Interviewer: The target is an EF-hand domain and EF-hand domain pair-containing protein from Strongyloidoidea.

Target sequence: MSSKDELRKLYDTNDSDKNGSLNLNEATKAITNVKENLKNPDNFENDFKKLAPNGEISFEDFCKLFKGF

Starting nanobody, numbered sequentially: QVQLVESGGGLVQAGGSLRLSCAASGFTISNKMGYWYRQAPGKEREWVAAIYPDGSNPRYADSVKGRFTISRDNAKNTVYLQMNSLKPEDTAVYYCNVLEVIGGRIVYEYWGQGTQVTVSA

The predicted pose of the binder on its target:
């Protein structure tokens, strides 16, 4: 459903602290219009925490939240 | 007419440098994210670099970090990619891409037709 190019653009534009990764609040904002493409929409926060135990998710791990990655 | 056009590609020896330009006409890029992508023969298109509308927050794929520099000149409606220390694996068609994200949606997205970069051993 979502392409890697689309995810890159959603990820980049929501990095409000410009540190090259997203915290939970930024990631939640980034997925607003693509929740249907998540592997587990109802479990997003838990899945985020598993991939980002320090609270900051890399782009590569962000993609793993989505179907087809 | 509306278009986004890359230039500056060509044939260069390994270790050399090239500067790509991406000029927009018919629309303004000053409020748009700037991106460079590339596609080598037989491979999927891959992200290379990104830059914010105001020229801040440049970002790079690991494979080009330290060698490539993205920049922009909004007065000239142009995005640039300075490519140094070129390697044969940098051989690809390079595509410029600009867009906005409004309300979590990608809008006003444009792609160039690409410029060939060939790096010989």
């Amino acid at each position: 459903m979502s392409s890697k190019d689309e995810l890159r653009k959603l990820y980049d534009t929501n990095d409000s602290d410009k540190n090259g990764s997203l915290n939970l609040n930024e990631a939640t904002k980034a997925i607003t219009n693509v929740k249907e493409n998540l592997k587990n929409p109802d479990n997003f926060e838990n899945d985020f925490k598993k991939l980002a135990p320090n609270g900051e998710i890399s782009f590569e791990d962000f993609c793993k939240l989505f179907k087809g990655f | 007419q509306v278009q986004l056009v890359e230039s500056g590609g060509g044939l260069v020896q390994a270790g050399g440098s090239l500067r790509l330009s991406c000029a927009a006409s018919g629309f303004t890029i000053s409020n748009k994210m700037g991106y460079w992508y590339r596609q080598a023969p037989g491979k999927e298109r891959e992200w290379v670099a990104a830059i914010y509308p105001d020229g801040s927050n440049p970002r790079y794929a690991d494979s080009v970090k330290g060698r490539f520099t993205i920049s922009r000149d909004n007065a000239k409606n142009t995005v640039y990619l300075q490519m140094n220390s070129l390697k044969p694996e940098d051989t690809a068609v390079y595509y410029c891409n600009v867009l906005e994200v409004i309300g979590g949606r990608i809008v006003y997205e444009y792609w160039g037709q690409g410029t060939q970069v060939t790096v010989s051993a």

Designer: All structures and outcomes here come from a predictive model, and real binding may differ.

Interviewer: The first trial puts proline in place of Leu99, a binder CDR3 residue resting against the target's Lys9. What happens?

Designer: It is a predicted loss, so leucine stays. Proline still touches Lys9, but contacts shift elsewhere, and the binder's Gly103 loses its backbone hydrogen bond to the target's Asn33. The rigid ring may reshape the loop.

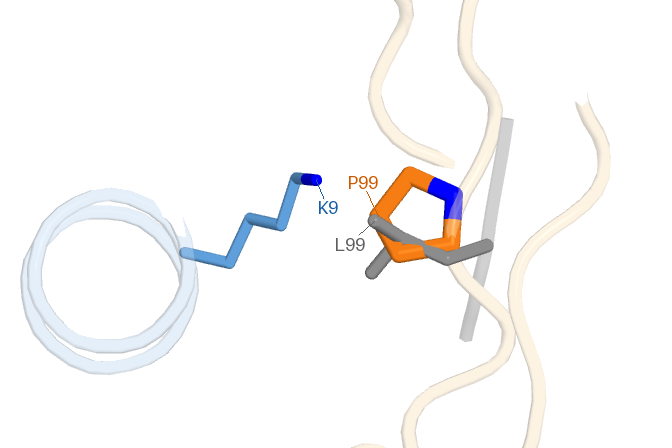
Proline in place of Leu99 beside Lys9, with the old side chain gray, the new one orange and target residues blue. In every panel, a dashed line is a polar contact in that particular model; only those that persist from model to model count as bonds in the text.

Interviewer: What about glutamine in place of Asn97, which hydrogen-bonds from CDR3 to the target's Lys9?

Designer: Predicted affinity decreases sharply, and no reliable complex emerges. The amide is retained, so the extra length probably fits poorly.

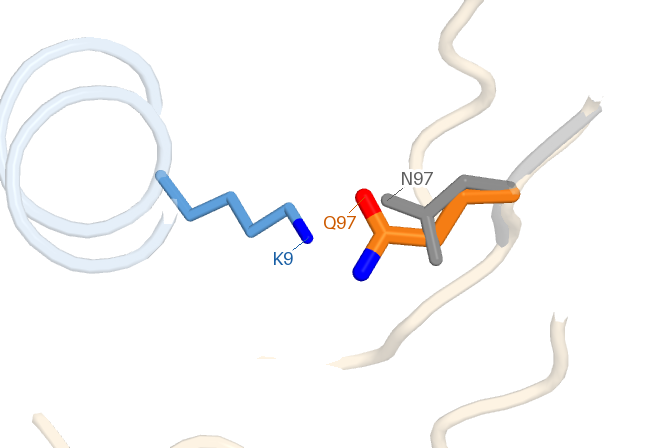
Glutamine in place of Asn97 near Lys9, overlaid on the earlier pose.

Interviewer: And proline in place of Gly103, with its backbone bond to the target's Asn33?

Designer: That comes out far behind in the prediction, with the binder's placement uncertain. Proline restricts the backbone and lacks an amide hydrogen, either of which could disrupt this part of CDR3.

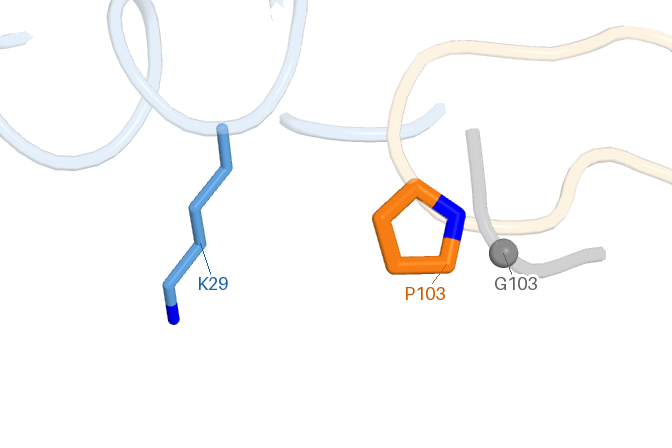
Proline in place of Gly103, with the target's Lys29.

Interviewer: In CDR2, Asn57 lies against the target's Lys18. How does glycine in place of Asn57 fare?

Designer: The modelled interaction gets stronger, and this becomes the working design. Glycine only grazes Lys18, so that contact doesn't explain the gain. Perhaps the loop settles more easily with a flexible backbone.

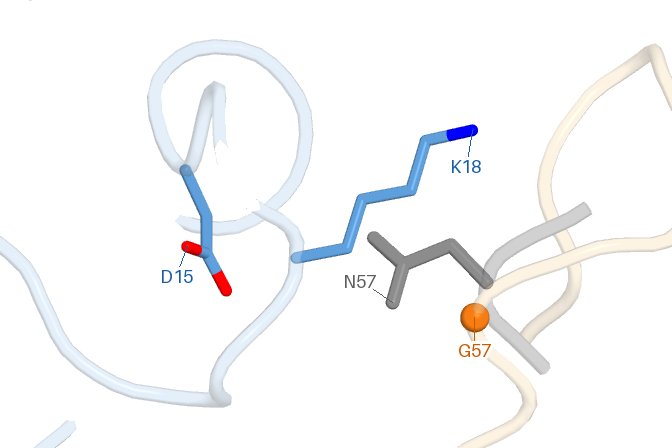
Glycine in place of Asn57, near Asp15 and Lys18.

Interviewer: Next is glycine in place of Ala50, a CDR2 residue just brushing the target's Asp12.

Designer: It is predicted to be neutral, and alanine stays. Glycine makes no lasting contact, while the binder's Arg59 now leans on Asp12. The methyl group seems to contribute little.

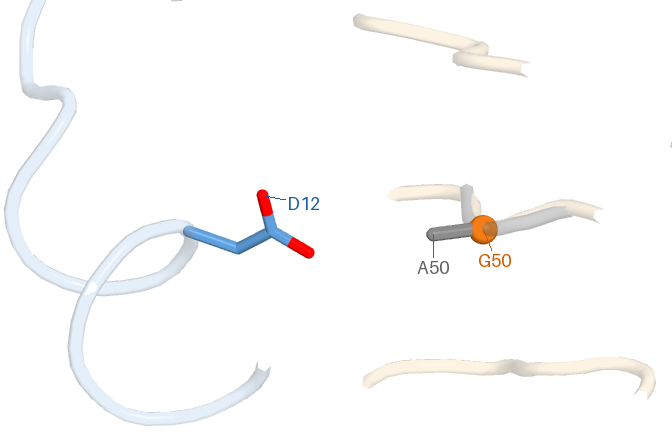
Glycine in place of Ala50, near Asp12.

Interviewer: The working design's Asp54, also in CDR2, forms a salt bridge with the target's Lys18. What does tryptophan in place of Asp54 do?

Designer: It brings a large predicted loss and no trustworthy binding arrangement. Removing the negative charge, adding a bulky ring, or both could be responsible.

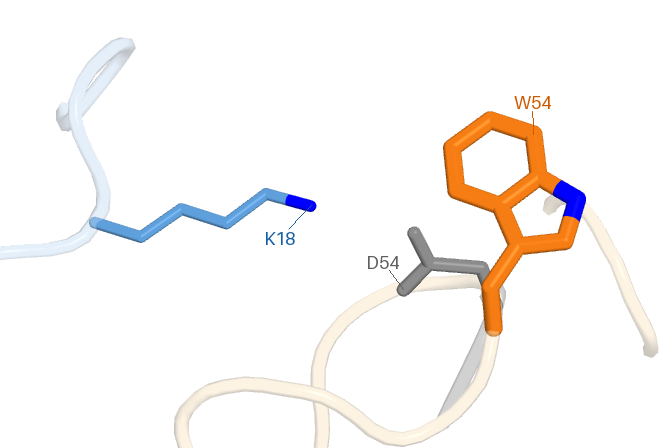
Tryptophan in place of Asp54, near Lys18.

Interviewer: Now a combination: lysine in place of Arg59, serine in place of Gly103 and glutamate in place of Gly104. Arg59 pairs with the target's Asp12 and Asp15, and both glycines bond to its Asn33 through the backbone.

Designer: Predicted affinity increases, and all three edits enter the working design. Lys59 keeps the salt bridges and also touches the target's Lys18. The backbone bonds survive, and the binder's Arg105 adds a hydrogen bond to Asn33. Glu104 reaches further across the target, hydrogen-bonding to Asn14, lying against Lys29 and Thr32, and forming a salt bridge with Lys29. That is a plausible source of the gain, but no edit can be credited separately.

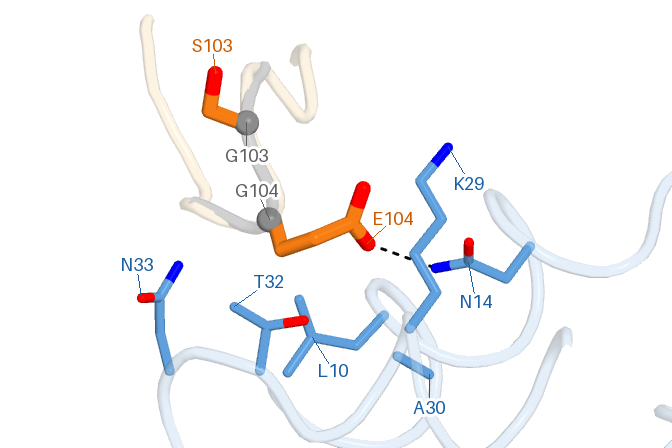
Glutamate in place of Gly104 and serine in place of Gly103, with Asn14, Lys29, Thr32 and Asn33.

Interviewer: Take leucine in place of Gly57, phenylalanine in place of Leu99 and arginine in place of Glu109. Gly57 grazes the target's Lys18, Leu99 rests on its Lys9, and Glu109, in CDR3, forms a salt bridge with that same Lys9.

Designer: The modelled interaction gets much weaker, with no dependable fit. Arginine could repel Lys9, and the other edits could cause crowding, but their effects can't be separated.

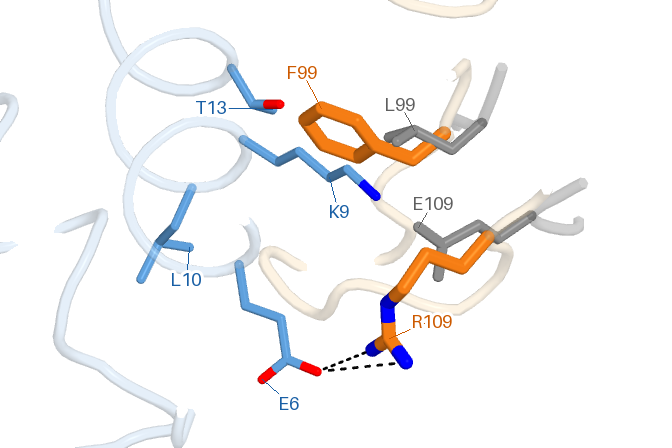
Arginine in place of Glu109 and phenylalanine in place of Leu99, with Glu6, Lys9, Leu10 and Thr13.

Interviewer: What about valine in place of Glu109, the partner of Lys9, on its own?

Designer: That is predicted to be strongly deleterious, and the model cannot place the binder with confidence. Valine offers the lysine no countercharge, which suggests the salt bridge matters.

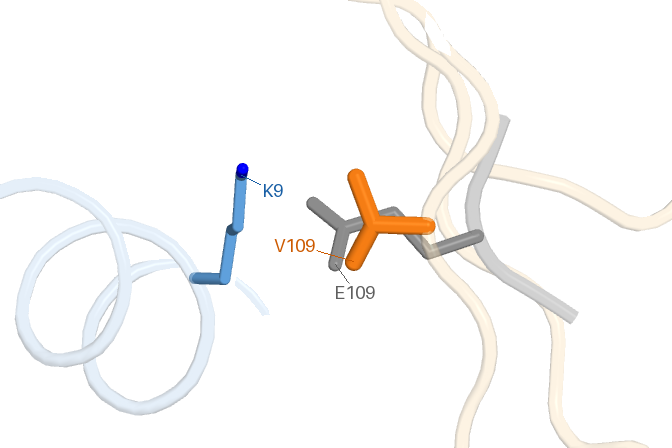
Valine in place of Glu109 near Lys9, overlaid on the earlier pose.

Interviewer: Consider tyrosine in place of Lys59, glycine in place of Asn97 and threonine in place of Glu109. Lys59 pairs with the target's Asp12 and Asp15, while the others bond to its Lys9.

Designer: The set falls far behind in the prediction, leaving the complex uncertain. It removes polar partners from both the acidic patch and Lys9. Losing Glu109 might be enough, judging by the valine result.

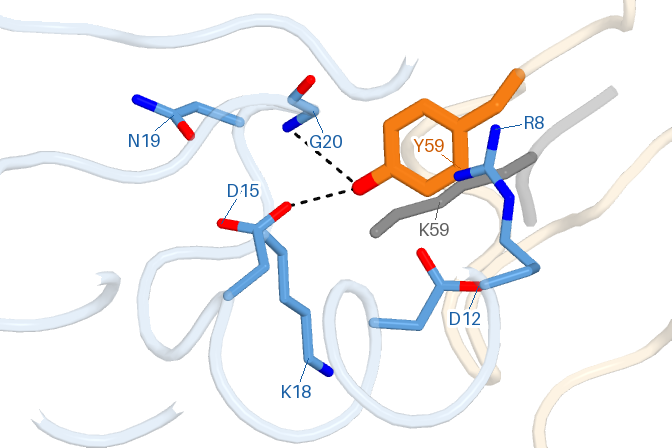
Tyrosine in place of Lys59, with target residues including Asp12, Asp15 and Lys18.

Interviewer: Tyr52 in CDR2 hydrogen-bonds to the backbone of the target's Asp12 and lies against Asp12 and Lys18. How about glycine in place of Tyr52?

Designer: Predicted affinity decreases, so tyrosine stays. Glycine has no stable contact, and the binder's Lys59 leaves Lys18. Its Met33 and Ser56 pick up contacts with Asp12 and Lys18 respectively, apparently too little to replace the ring and hydroxyl.

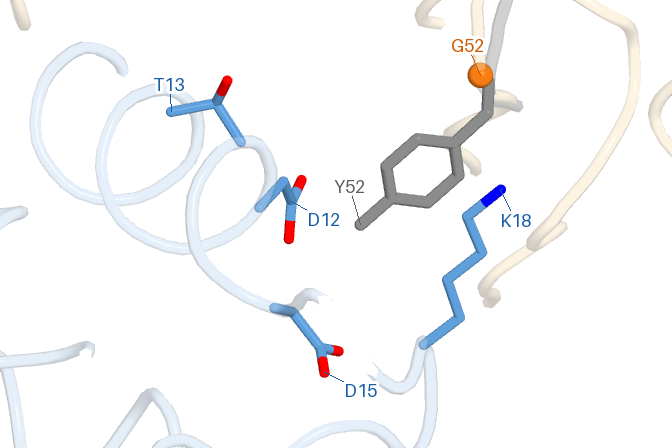
Glycine in place of Tyr52, with Asp12, Thr13, Asp15 and Lys18.

Interviewer: Then come phenylalanine in place of Tyr35, leucine in place of Gly57 and methionine in place of Ile106. On the target, CDR1's Tyr35 contacts Arg8, Lys9 and Asp12, hydrogen-bonding to the aspartate. Gly57 skims Lys18, and CDR3's Ile106 rests on Glu6 and Lys9.

Designer: The predicted loss is large, and no convincing complex forms. Phenylalanine lacks the hydroxyl for bonding to Asp12, though either other edit could share the blame.

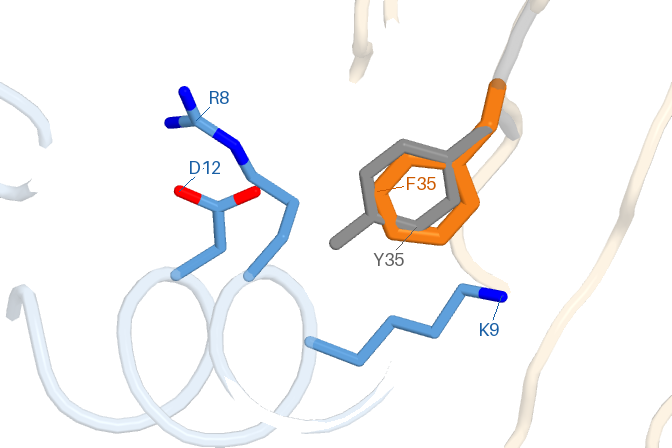
Phenylalanine in place of Tyr35 with Arg8, Lys9 and Asp12, overlaid on the earlier pose.

Interviewer: And lysine in place of Glu109, which pairs with the target's Lys9?

Designer: The modelled interaction weakens greatly, and the binder's position is unresolved. Repulsion may contribute, but uncharged valine also fared badly, so the missing carboxylate is the likelier common cause.

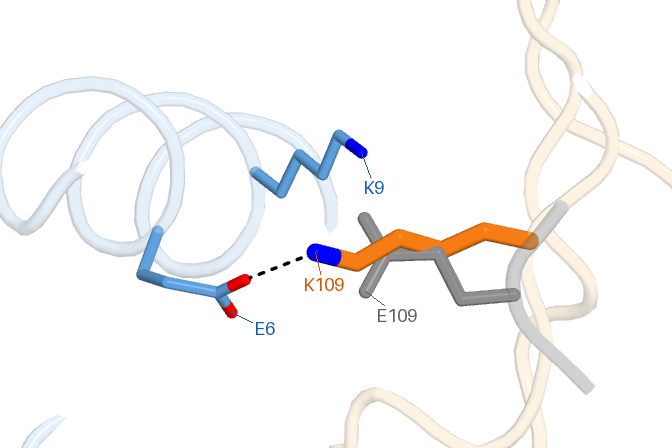
Lysine in place of Glu109, near Glu6 and Lys9.

Interviewer: Ser103 bonds through its backbone to the target's Asn33. What does alanine in place of Ser103 change?

Designer: The prediction is essentially level, and serine remains. Alanine keeps the backbone bond, so the hydroxyl appears dispensable.

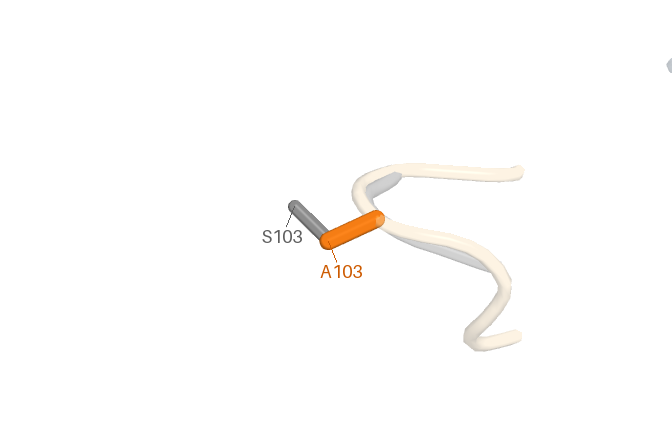
Alanine in place of Ser103, with no target residue close enough to draw.

Interviewer: Another trial has arginine in place of Tyr35, asparagine in place of Asp54 and phenylalanine in place of Gly57. Tyr35 sits against the target's Arg8, Lys9 and Asp12, Asp54 pairs with its Lys18, and Gly57 brushes that lysine.

Designer: Predicted affinity drops steeply, without a reliable arrangement. Arginine brings positive charge near Arg8 and Lys9, asparagine gives up a salt bridge, and phenylalanine adds bulk. Any of these might be responsible.

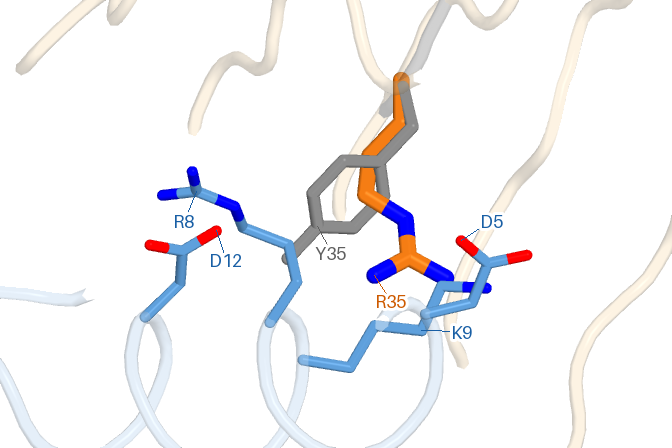
Arginine in place of Tyr35 with Asp5, Arg8, Lys9 and Asp12, overlaid on the earlier pose.

Interviewer: What of glutamine in place of Tyr52, aspartate in place of Leu99 and leucine in place of Glu104? On the target, Tyr52 touches Asp12 and Lys18, Leu99 touches Lys9, and Glu104 engages Asn14, Lys29, Thr32 and Asn33.

Designer: Together they are predicted to be highly deleterious, with the fit left in doubt. An aromatic ring, a nonpolar contact and the charge facing Lys29 all disappear, so no single cause stands out.

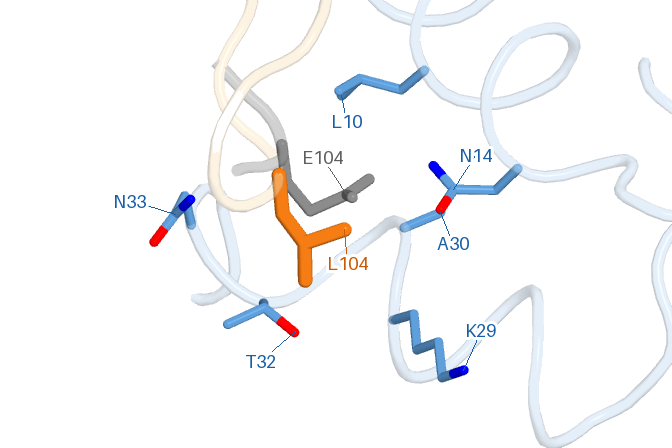
Leucine in place of Glu104, with target residues including Asn14, Lys29, Thr32 and Asn33.

Interviewer: And histidine in place of Tyr52 alone, where tyrosine bonds to the target's Asp12 backbone and touches its Lys18?

Designer: It comes out behind in the prediction. Histidine still touches Lys18 but loses Asp12, and the binder's Lys59 again leaves Lys18. Together with the glycine result, this suggests that tyrosine's reach to Asp12 matters.

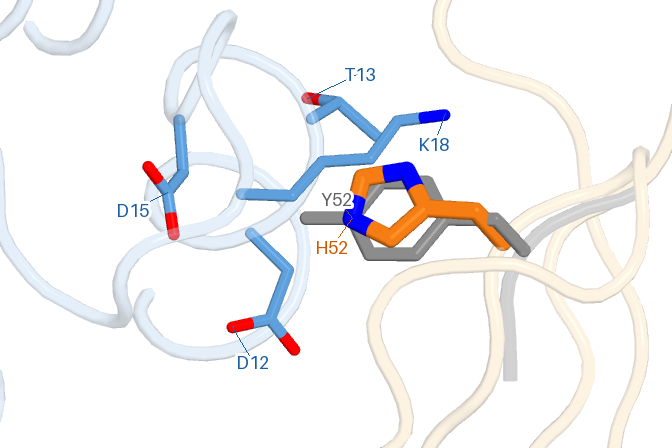
Histidine in place of Tyr52, with Asp12, Thr13, Asp15 and Lys18.

Interviewer: Which design is best overall?

Designer: The working design carrying Gly57, Lys59, Ser103 and Glu104. It comes out far ahead of the start in the prediction, with a confidently modelled interface.

Its sequence: QVQLVESGGGLVQAGGSLRLSCAASGFTISNKMGYWYRQAPGKEREWVAAIYPDGSGPKYADSVKGRFTISRDNAKNTVYLQMNSLKPEDTAVYYCNVLEVISERIVYEYWGQGTQVTVSA

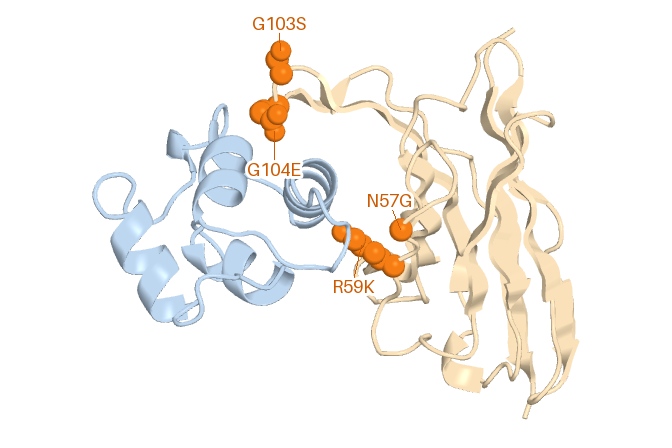
The final complex, with the target pale blue, the binder pale orange and the changed side chains as orange spheres.

Interviewer: What does this target want from a binder?

Designer: The predictions favor matching its charged side chains. Its helical Lys9 is surrounded by the binder's Glu109, Asn97, Leu99, Tyr35 and Ile106, with the best evidence for an acid at 109 and the short amide at 97. Around the target's Asp12, Asp15 and Lys18, they favor tyrosine at binder position 52, aspartate at 54, glycine at 57 and a positive charge at 59.

In CDR3, a small residue at 103 preserves the backbone bond to the target's Asn33, and glutamate at 104 suits its Asn14 and Lys29, though that edit was never isolated. The framework's Tyr37, Arg45 and Trp47 also meet the target's first helix but are untested.

The predictions argue against proline at binder positions 99 and 103, lengthening Asn97, shrinking Tyr52, swapping Asp54 for a bulky ring and, most consistently, removing the negative charge at 109.